# Reshaping a nanobody against a peptidase S26 protein

The target is a peptidase S26 domain-containing protein from an Actinomycetes bacterium, and the binder is a nanobody. All structures and binding effects here are computed rather than measured, so they may be mistaken.

Target sequence: MLVRALAVLLRPVVRRIEVVGVSMIPTYRPGEYVWAVRRWRPLRASVVVIVPLPEDRSREIMKRVETVTDQGVWLVGDNAQASTDSRSFGVVPIGAIRWLAYPQRLAIPNPA

Starting nanobody: QVQLQESGGGLVQAGGSLRLSCAASGSISDTAVITWYRQAPGKQREWVATMLSEDKIIYASSVEGRFTLSRDNAKNTVYLQMNSLKPEDTAVYYCNLFQDGEWYWGQGTQVTVSS

Co-folded model of the target and the binder:
Amino acid sequence: MLVRALAVLLRPVVRRIEVVGVSMIPTYRPGEYVWAVRRWRPLRASVVVIVPLPEDRSREIMKRVETVTDQGVWLVGDNAQASTDSRSFGVVPIGAIRWLAYPQRLAIPNPA
Amino acid sequence: QVQLQESGGGLVQAGGSLRLSCAASGSISDTAVITWYRQAPGKQREWVATMLSEDKIIYASSVEGRFTLSRDNAKNTVYLQMNSLKPEDTAVYYCNLFQDGEWYWGQGTQVTVSS
């Protein structure tokens, strides 16, 4: 019991991850690295998060919160044409969103 | 436990309209998230529209301006008004409800749009 409590307290609160795929272009590009930081603030629209992929929880995805609802959040990729997101898997419960991506960047509108 | 029952599907000519209903047998939360999906034969299920809240309704680009999602709080019923129907809208339409951490699905209603 005591050893497990110490292990929980030593869990990493930050980790480095590589952006894979194109769902967040142009805001984040494949091959760049970001920090996944344990969520420390309430979620709100525009925040970029890292969550387990709903259909394969061994993989993580990076998406932007479009809307916060009482049931959870609606997630979208900044590259709508190449993003599998809440339009496919629906609302993501608040409790599943434990990581924020840093640096946080504002969505950049795609030219035309 | 909530059970969903879709109705209002059928055969309609291109350019026509249908209104689908999704009635719940149990309580629907005022904060429930309501989604319509559709699935044509041999294709993956496609998102149509979602009511995230009373003031936030989003539509797939293929149906925006033609379909309208609404709810009747007194009857625990959701409606999908489908106008200017096209043969490409032919599919089984499914109502989906997310509340209290659970997903609920109806059995679907067939919409067939003839040219």
């Amino acid at each position: 019991m005591l050893v497990r409590a110490l292990a929980v307290l030593l869990r990493p609160v930050v980790r480095r991850i590589e952006v894979v795929g194109v769902s967040m272009i142009p805001t984040y590009r494949p091959g760049e690295y970001v920090w996944a930081v344990r969520r420390w603030r309430p979620l709100r629209a525009s925040v970029v998060v890292i969550v387990p992929l709903p259909e394969d929880r061994s993989r993580e995805i990076m998406k932007r919160v479009e809307t916060v609802t009482d049931q959870g959040v609606w997630l979208v990729g900044d590259n709508a044409q190449a993003s599998t997101d809440s339009r496919s898997f629906g609302v993501v419960p608040i409790g599943a969103i434990r990581w924020l991506a840093y640096p946080q960047r504002l969505a950049i509108p795609n030219p035309a | 436990q909530v059970q969903l029952q879709e109705s209002g599907g059928g055969l309609v000519q291109a350019g026509g309209s249908l209104r689908l209903s999704c009635a719940a047998s149990g309580s629907i939360s005022d904060t429930a998230v309501i989604t319509w999906y559709r699935q044509a034969p041999g294709k993956q299920r496609e998102w149509v529209a979602t009511m995230l809240s009373e003031d936030k309704i989003i539509y797939a680009s293929s149906v925006e301006g033609r379909f309208t999602l609404s709810r009747d709080n007194a009857k625990n019923t959701v409606y999908l008004q489908m106008n200017s129907l096209k043969p490409e809208d032919t599919a089984v339409y499914y109502c989906n409800l997310f509340q209290d951490g659970e997903w609920y699905w109806g059995q679907g209603t067939q919409v067939t749009v003839s040219s």

The site spans strand residues Glu66, Thr67, Thr69 and Trp74, a helical stretch from Ser86 to Phe89, and loop residues including Asp70, Gln71, Val91 and Pro93. Numbering is sequential along each chain, not by an antibody scheme. Below, residues from 66 to 93 are always the target's, and all others the nanobody's.

Each variant is compared with the template, the best design so far, which changes only when a variant beats it.

## I58L/F98Y

Ile58 in CDR2 rests on the target's Trp74, and Phe98 in CDR3 lies against Gln71 and Val91. Is the target predicted to be bound less tightly after I58L/F98Y?

No, more tightly, and this variant becomes the template. Leu58 and Tyr98 keep those partners, so the contacts don't explain the gain. A different branch point or the added hydroxyl may refine the fit.

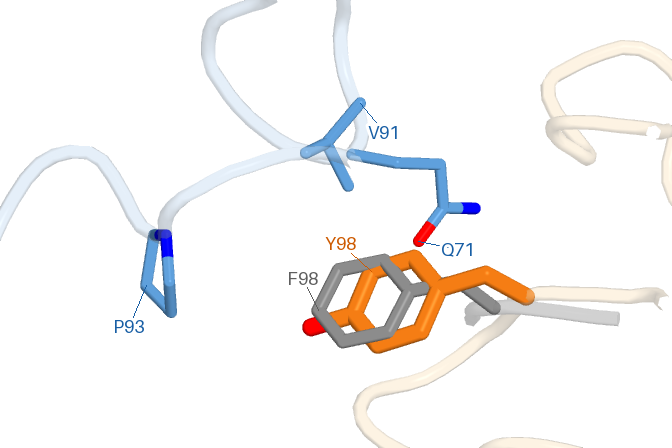
F98Y beside Gln71, Val91 and Pro93, with the old side chain gray, the new one orange and target residues blue. Here and below, any dashes link polar atoms that lie close in one sampled model; only those that persist from model to model count as bonds in the text.

## T31S/Y98F

Thr31 in CDR1 touches Asp70 and hydrogen-bonds to Gln71, while Tyr98 meets Gln71 and Val91. What is the expected affinity change for T31S/Y98F?

A decrease. Ser31 keeps the hydrogen bond but leaves Asp70, and Phe98 touches only Gln71. Trimming a methyl and a hydroxyl may loosen the packing, though either replacement could be responsible.

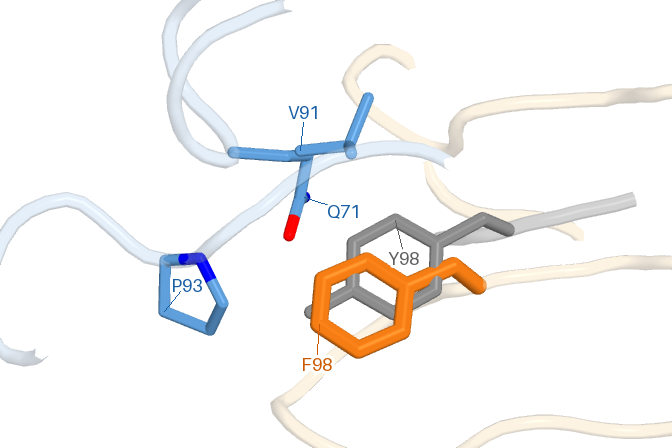
Y98F with the target's Gln71, Val91 and Pro93.

## W103K

Trp103 in CDR3 sits against the target's Gly90. Is predicted binding stronger or weaker with W103K?

Much stronger, and this is the new template. Lys103 hydrogen-bonds to the backbone of Phe89. A flexible chain tipped with an amine probably suits an exposed backbone carbonyl better than a bulky ring does.

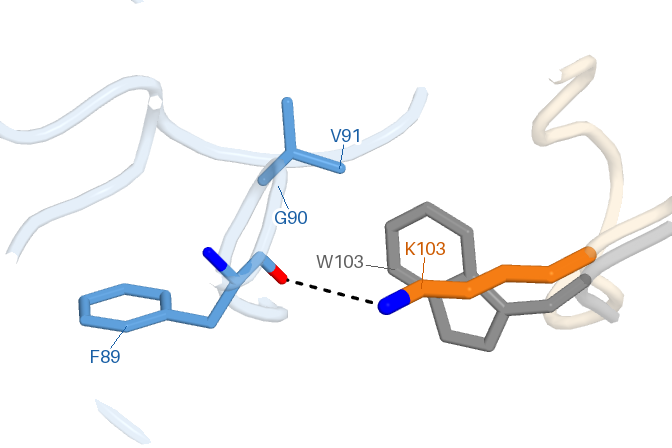
W103K with the target's Phe89, Gly90 and Val91.

## S29L/Y98R

Ser29 in CDR1 only grazes Gln71, while Tyr98 covers Gln71 and Val91. Would one expect S29L/Y98R to bind less well than the template?

Yes, weaker binding is predicted. Leu29 finds no lasting partner. Arg98 touches Val91 and hydrogen-bonds to its backbone, but leaves Gln71, and Lys103 loses its bond to Phe89. The new bond may not repay those losses.

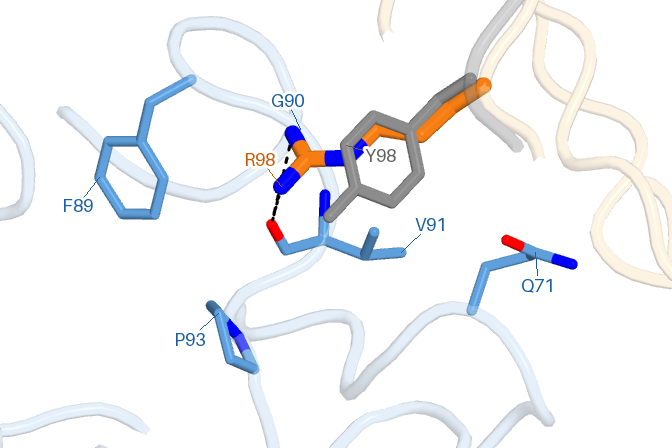
Y98R with the target's Gln71, Phe89, Gly90, Val91 and Pro93.

## V33I/T50I/G101D

Val33 in CDR1 nestles against Gln71 and Val91, Thr50 in CDR2 meets Trp74, and Gly101 in CDR3 brushes Gln71. Would you keep V33I/T50I/G101D or drop it?

Drop it; predicted binding suffers badly. The new residues keep the same partners, but framework Tyr37 loses its hydrogen bond to the Arg87 backbone, and Lys103 its bond to Phe89. Extra bulk may nudge the nanobody away from the helical stretch.

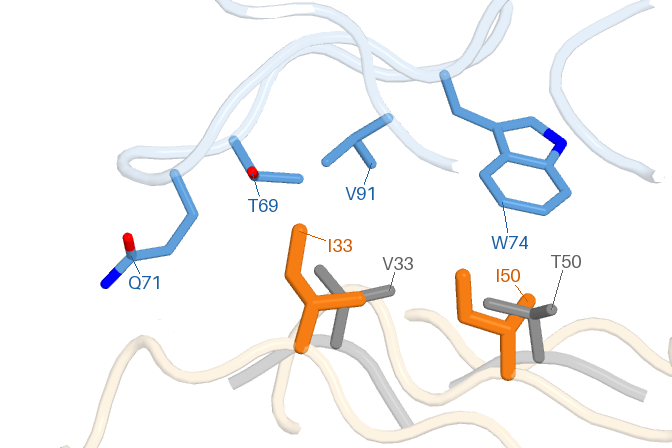
V33I and T50I with the target's Thr69, Gln71, Trp74 and Val91.

## L52D/D100N

Leu52 in CDR2 lies across Thr67, Thr69 and Trp74, and Asp100 in CDR3 has a backbone hydrogen bond with Gln71. Does L52D/D100N hurt modelled binding?

Yes, severely. No reliable bound arrangement emerges, so there are no new contacts to read. Burying a carboxylate against tryptophan and threonines is a plausible cost, but Asn100 may contribute too.

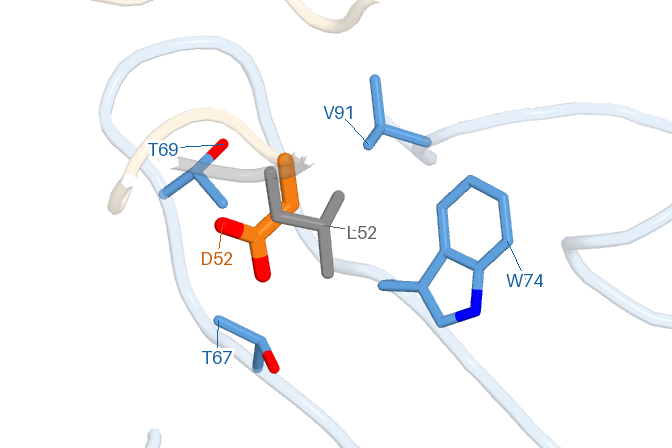
L52D, laid onto the template's pose, with the target's Thr67, Thr69, Trp74 and Val91.

## L52A

This replacement changes only Leu52, the partner of Thr67, Thr69 and Trp74. Should we expect the target to be held less tightly after L52A?

Yes, far less tightly. Ala52 hardly reaches the threonines and leaves Trp74, and a new contact between Lys56 and Thr67 doesn't compensate. Leucine's nonpolar bulk appears to fill a space that a methyl cannot.

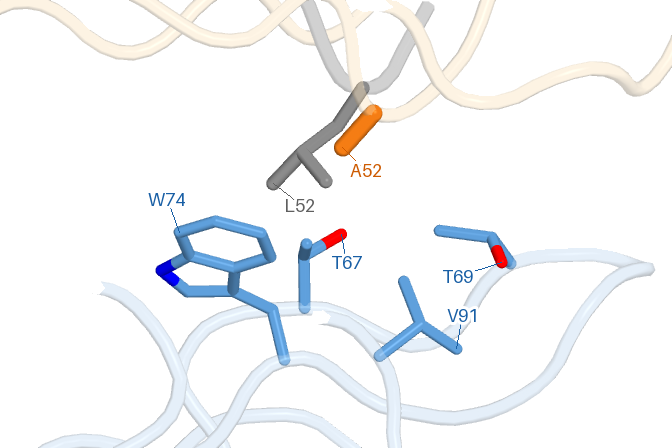
L52A with the target's Thr67, Thr69, Trp74 and Val91.

## Y98D

Tyr98 holds its ring against Gln71 and Val91. How is affinity expected to change with Y98D?

It decreases. Asp98 only skims both residues, and Lys103's bond to Phe89 disappears. A short, charged side chain probably covers valine poorly, and the ring may also help position the rest of CDR3.

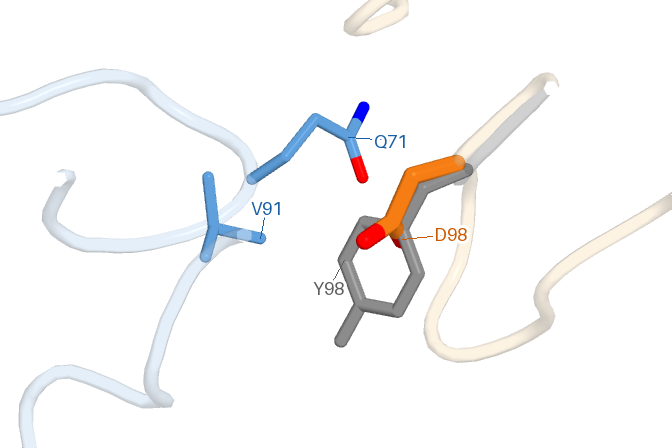
Y98D with the target's Gln71 and Val91.

## L58I/Y98W/G101P

In the current template Leu58 touches Glu66 as well as Trp74, Tyr98 meets Gln71 and Val91, and Gly101 grazes Gln71. Which word fits the predicted binding of L58I/Y98W/G101P: stronger or weaker?

Weaker, by a wide margin. Ile58 loses Glu66 and Pro101 makes no stable contact, although Trp98 keeps both partners and Thr31 gains packing against Gln71. Proline may strain the loop, or tryptophan may crowd it.

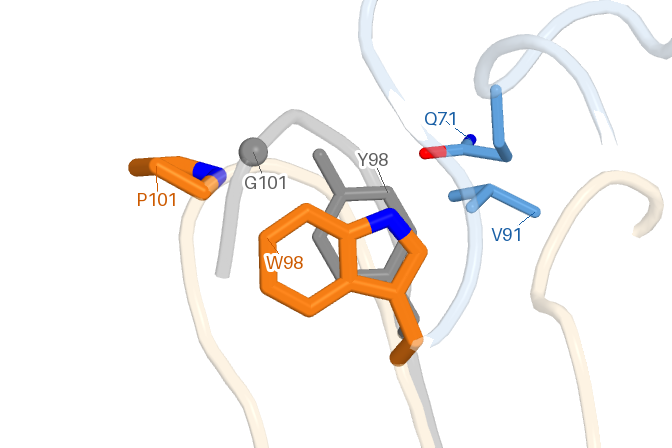
Y98W and G101P with the target's Gln71 and Val91.

## D30S/T31S

Asp30 in CDR1 has no regular partner, while Thr31 touches Asp70 and hydrogen-bonds to Gln71. Would one expect poorer binding from D30S/T31S than from the template?

No, comparable binding is predicted, and the template stays. Ser30 remains unengaged, and Ser31 keeps both of threonine's interactions. The hydroxyl seems sufficient here, which hints that Y98F was the costlier half of T31S/Y98F.

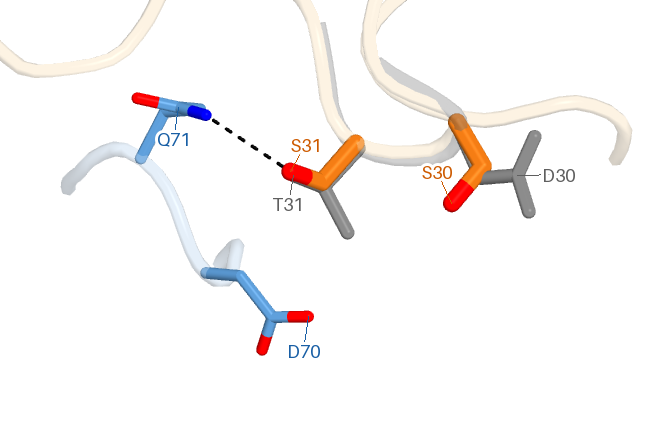
T31S and D30S with the target's Asp70 and Gln71.

## V33R/Y98W/Q99N

Val33 and Tyr98 both lean on Gln71 and Val91, and Gln99 in CDR3 just brushes Gln71. Is V33R/Y98W/Q99N one to keep or drop?

Drop it; computed binding falls sharply, and the variant has no trustworthy placement on the target. Enlarging two side chains that share a patch, and charging one of them, could overfill it.

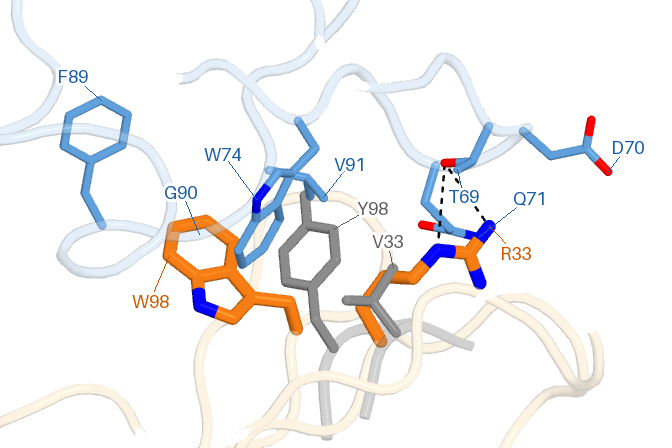
V33R and Y98W with the target's Thr69, Asp70, Gln71, Trp74, Phe89, Gly90 and Val91.

## A32I/T50S/Y98F

Ala32 in CDR1 is barely in reach of Gln71, Thr50 rests on Trp74, and Tyr98 on Gln71 and Val91. Is A32I/T50S/Y98F predicted to hurt binding?

Yes, it is. The new residues keep those partners and Thr31 gains a backbone hydrogen bond with Gln71, but Leu52 slips off Thr69. That slip or the missing tyrosine hydroxyl may be to blame.

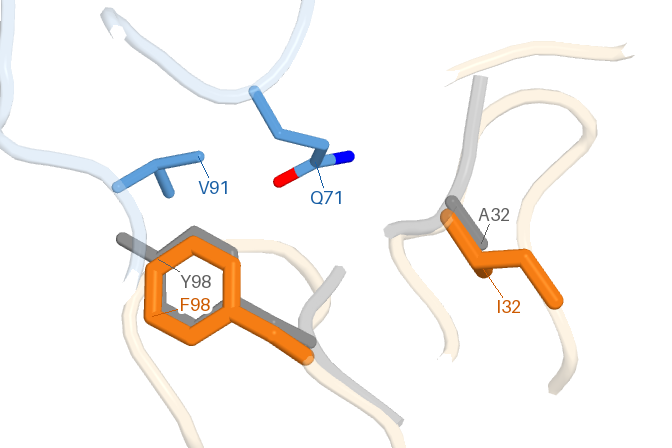
Y98F and A32I with the target's Gln71 and Val91.

## A32S/L52I

Ala32 skims Gln71, and Leu52 spans Thr67, Thr69 and Trp74. Will the modelled grip on the target be looser after A32S/L52I?

Yes, much looser. Both positions keep their partners, but framework Trp47 loses contact with Trp74, a small difference for so large a drop. Isoleucine branches closer to the backbone and may disturb packing around Trp74, though Ser32 cannot be ruled out.

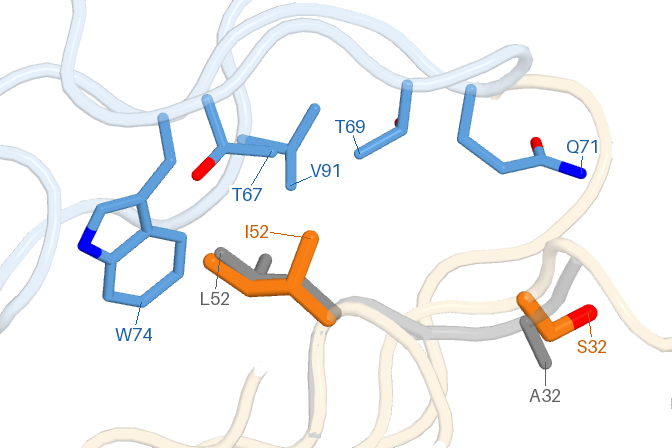
L52I and A32S with the target's Thr67, Thr69, Gln71, Trp74 and Val91.

## S53T/E54K/K56R

In CDR2, Ser53 and Glu54 make no lasting contact, while Lys56 forms a salt bridge with Glu66. What affinity change is expected for S53T/E54K/K56R?

An increase, and this variant becomes the template. Thr53 now touches Thr69, Arg56 keeps the salt bridge, and Lys54 stays unengaged. The added methyl, arginine's broader charged tip or a more positive loop near Glu66 could each help.

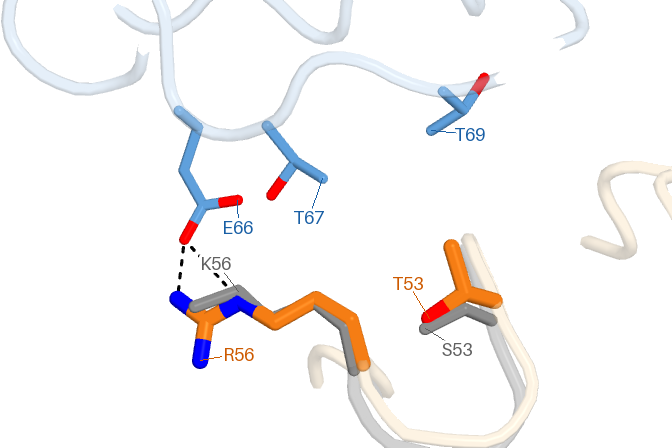
K56R and S53T with the target's Glu66, Thr67 and Thr69.

## V33Y

Val33 sits against Gln71 and Val91. Does V33Y make predicted binding stronger or weaker?

Far weaker. Tyr33 touches Thr69, Gln71, Gly72, Trp74 and Val91, and hydrogen-bonds to Thr69 and the Gly72 backbone. Thr31 also gains a bond to Asp70, and Leu52 reaches Glu66. However, Leu52 and Thr53 lose Thr69, and Trp47 loses Trp74. The ring seems to win its contacts by displacing neighbors that fit better.

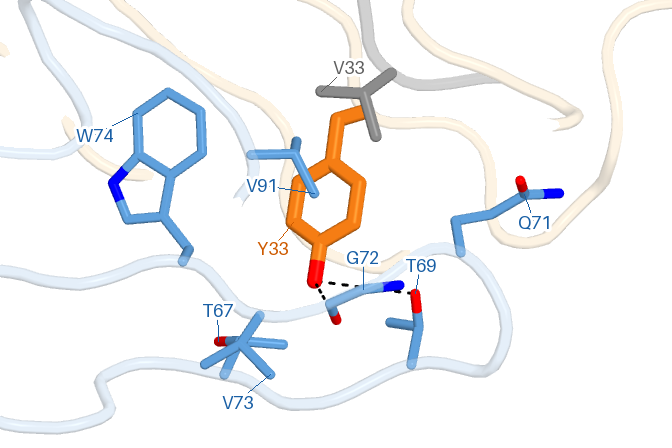
V33Y with the target's Thr67, Thr69, Gln71, Gly72, Val73, Trp74 and Val91.

## L52Y/K103R

Leu52 covers Thr67, Thr69 and Trp74, and Lys103 hydrogen-bonds to the Phe89 backbone. Would one expect L52Y/K103R to bind less well than the template?

Yes, much weaker binding is expected, and no dependable complex emerges. Tyrosine may be too large for leucine's space, but arginine's share of the loss is unknown.

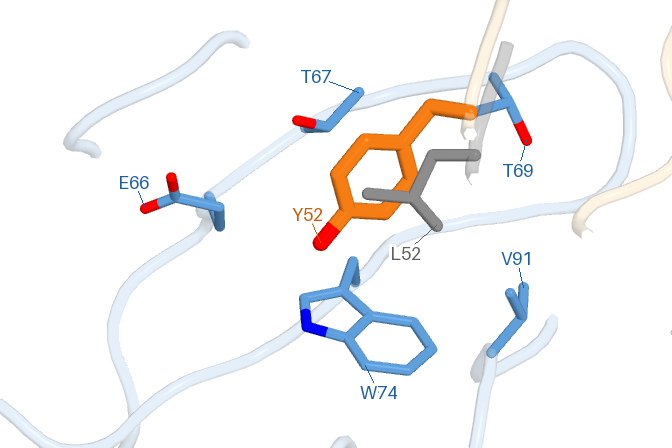
L52Y with the target's Glu66, Thr67, Thr69, Trp74 and Val91.

## R56L/Y98H/G101H

Arg56 pairs with Glu66, Tyr98 lies on Gln71 and Val91, and Gly101 brushes Gln71. Would you keep R56L/Y98H/G101H?

No, drop it; predicted binding suffers greatly. Leu56 trades the salt bridge for contact with Thr67, His98 retains only Val91, and His101 still just grazes Gln71. Thr53 also leaves Thr69, and Leu58 leaves Glu66. Losing the charge pair may loosen CDR2, though the histidines could matter too.

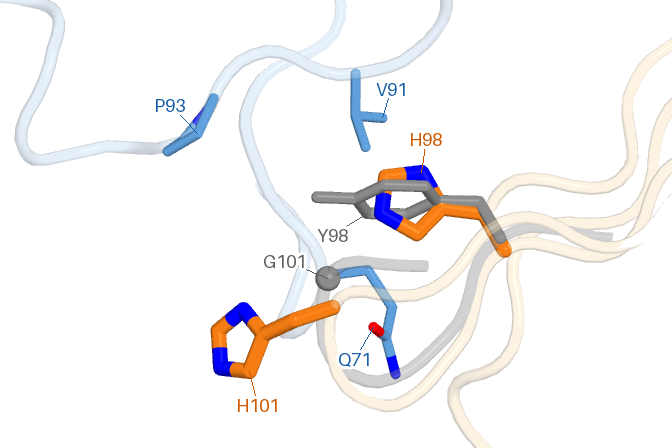
Y98H and G101H with the target's Gln71, Val91 and Pro93.

## What this target wants

The best design carries S53T/E54K/K56R/I58L/F98Y/W103K. It is predicted to bind far better than the starting nanobody, with a confidently modelled interface.

Final nanobody: QVQLQESGGGLVQAGGSLRLSCAASGSISDTAVITWYRQAPGKQREWVATMLTKDRILYASSVEGRFTLSRDNAKNTVYLQMNSLKPEDTAVYYCNLYQDGEKYWGQGTQVTVSS

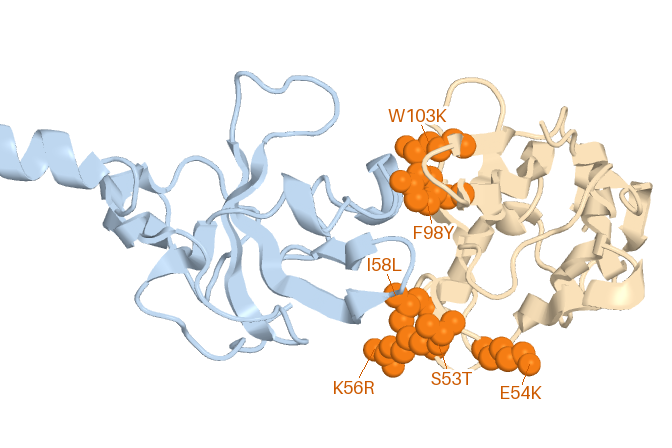
The final complex, with the target pale blue, the nanobody pale orange and side chains that differ from the start as orange spheres.

On the target's strands, the predictions favor snug, mostly nonpolar packing. Leu52 spans Thr67, Thr69 and Trp74, while Trp47, Thr50 and Leu58 surround Trp74 and Thr53 meets Thr69. A positive side chain at 56 pairs with Glu66.

Against Gln71 and Val91, they favor a compact valine at 33 and tyrosine at 98. Gln71 also hydrogen-bonds with the Asp100 backbone and with position 31, where threonine or serine appears to serve. Along the helical stretch, hydrogen-bond donors suit the target's backbone: Tyr37 at Arg87 and, most clearly, Lys103 at Phe89.

The predictions argue against shrinking Leu52, putting a large ring at 33 or placing aspartate at 98. Other replacements at those positions, and any at Gly101, also fared poorly, though only in combinations. Above all, they favor preserving the existing fit over adding contacts that push neighbors off the target.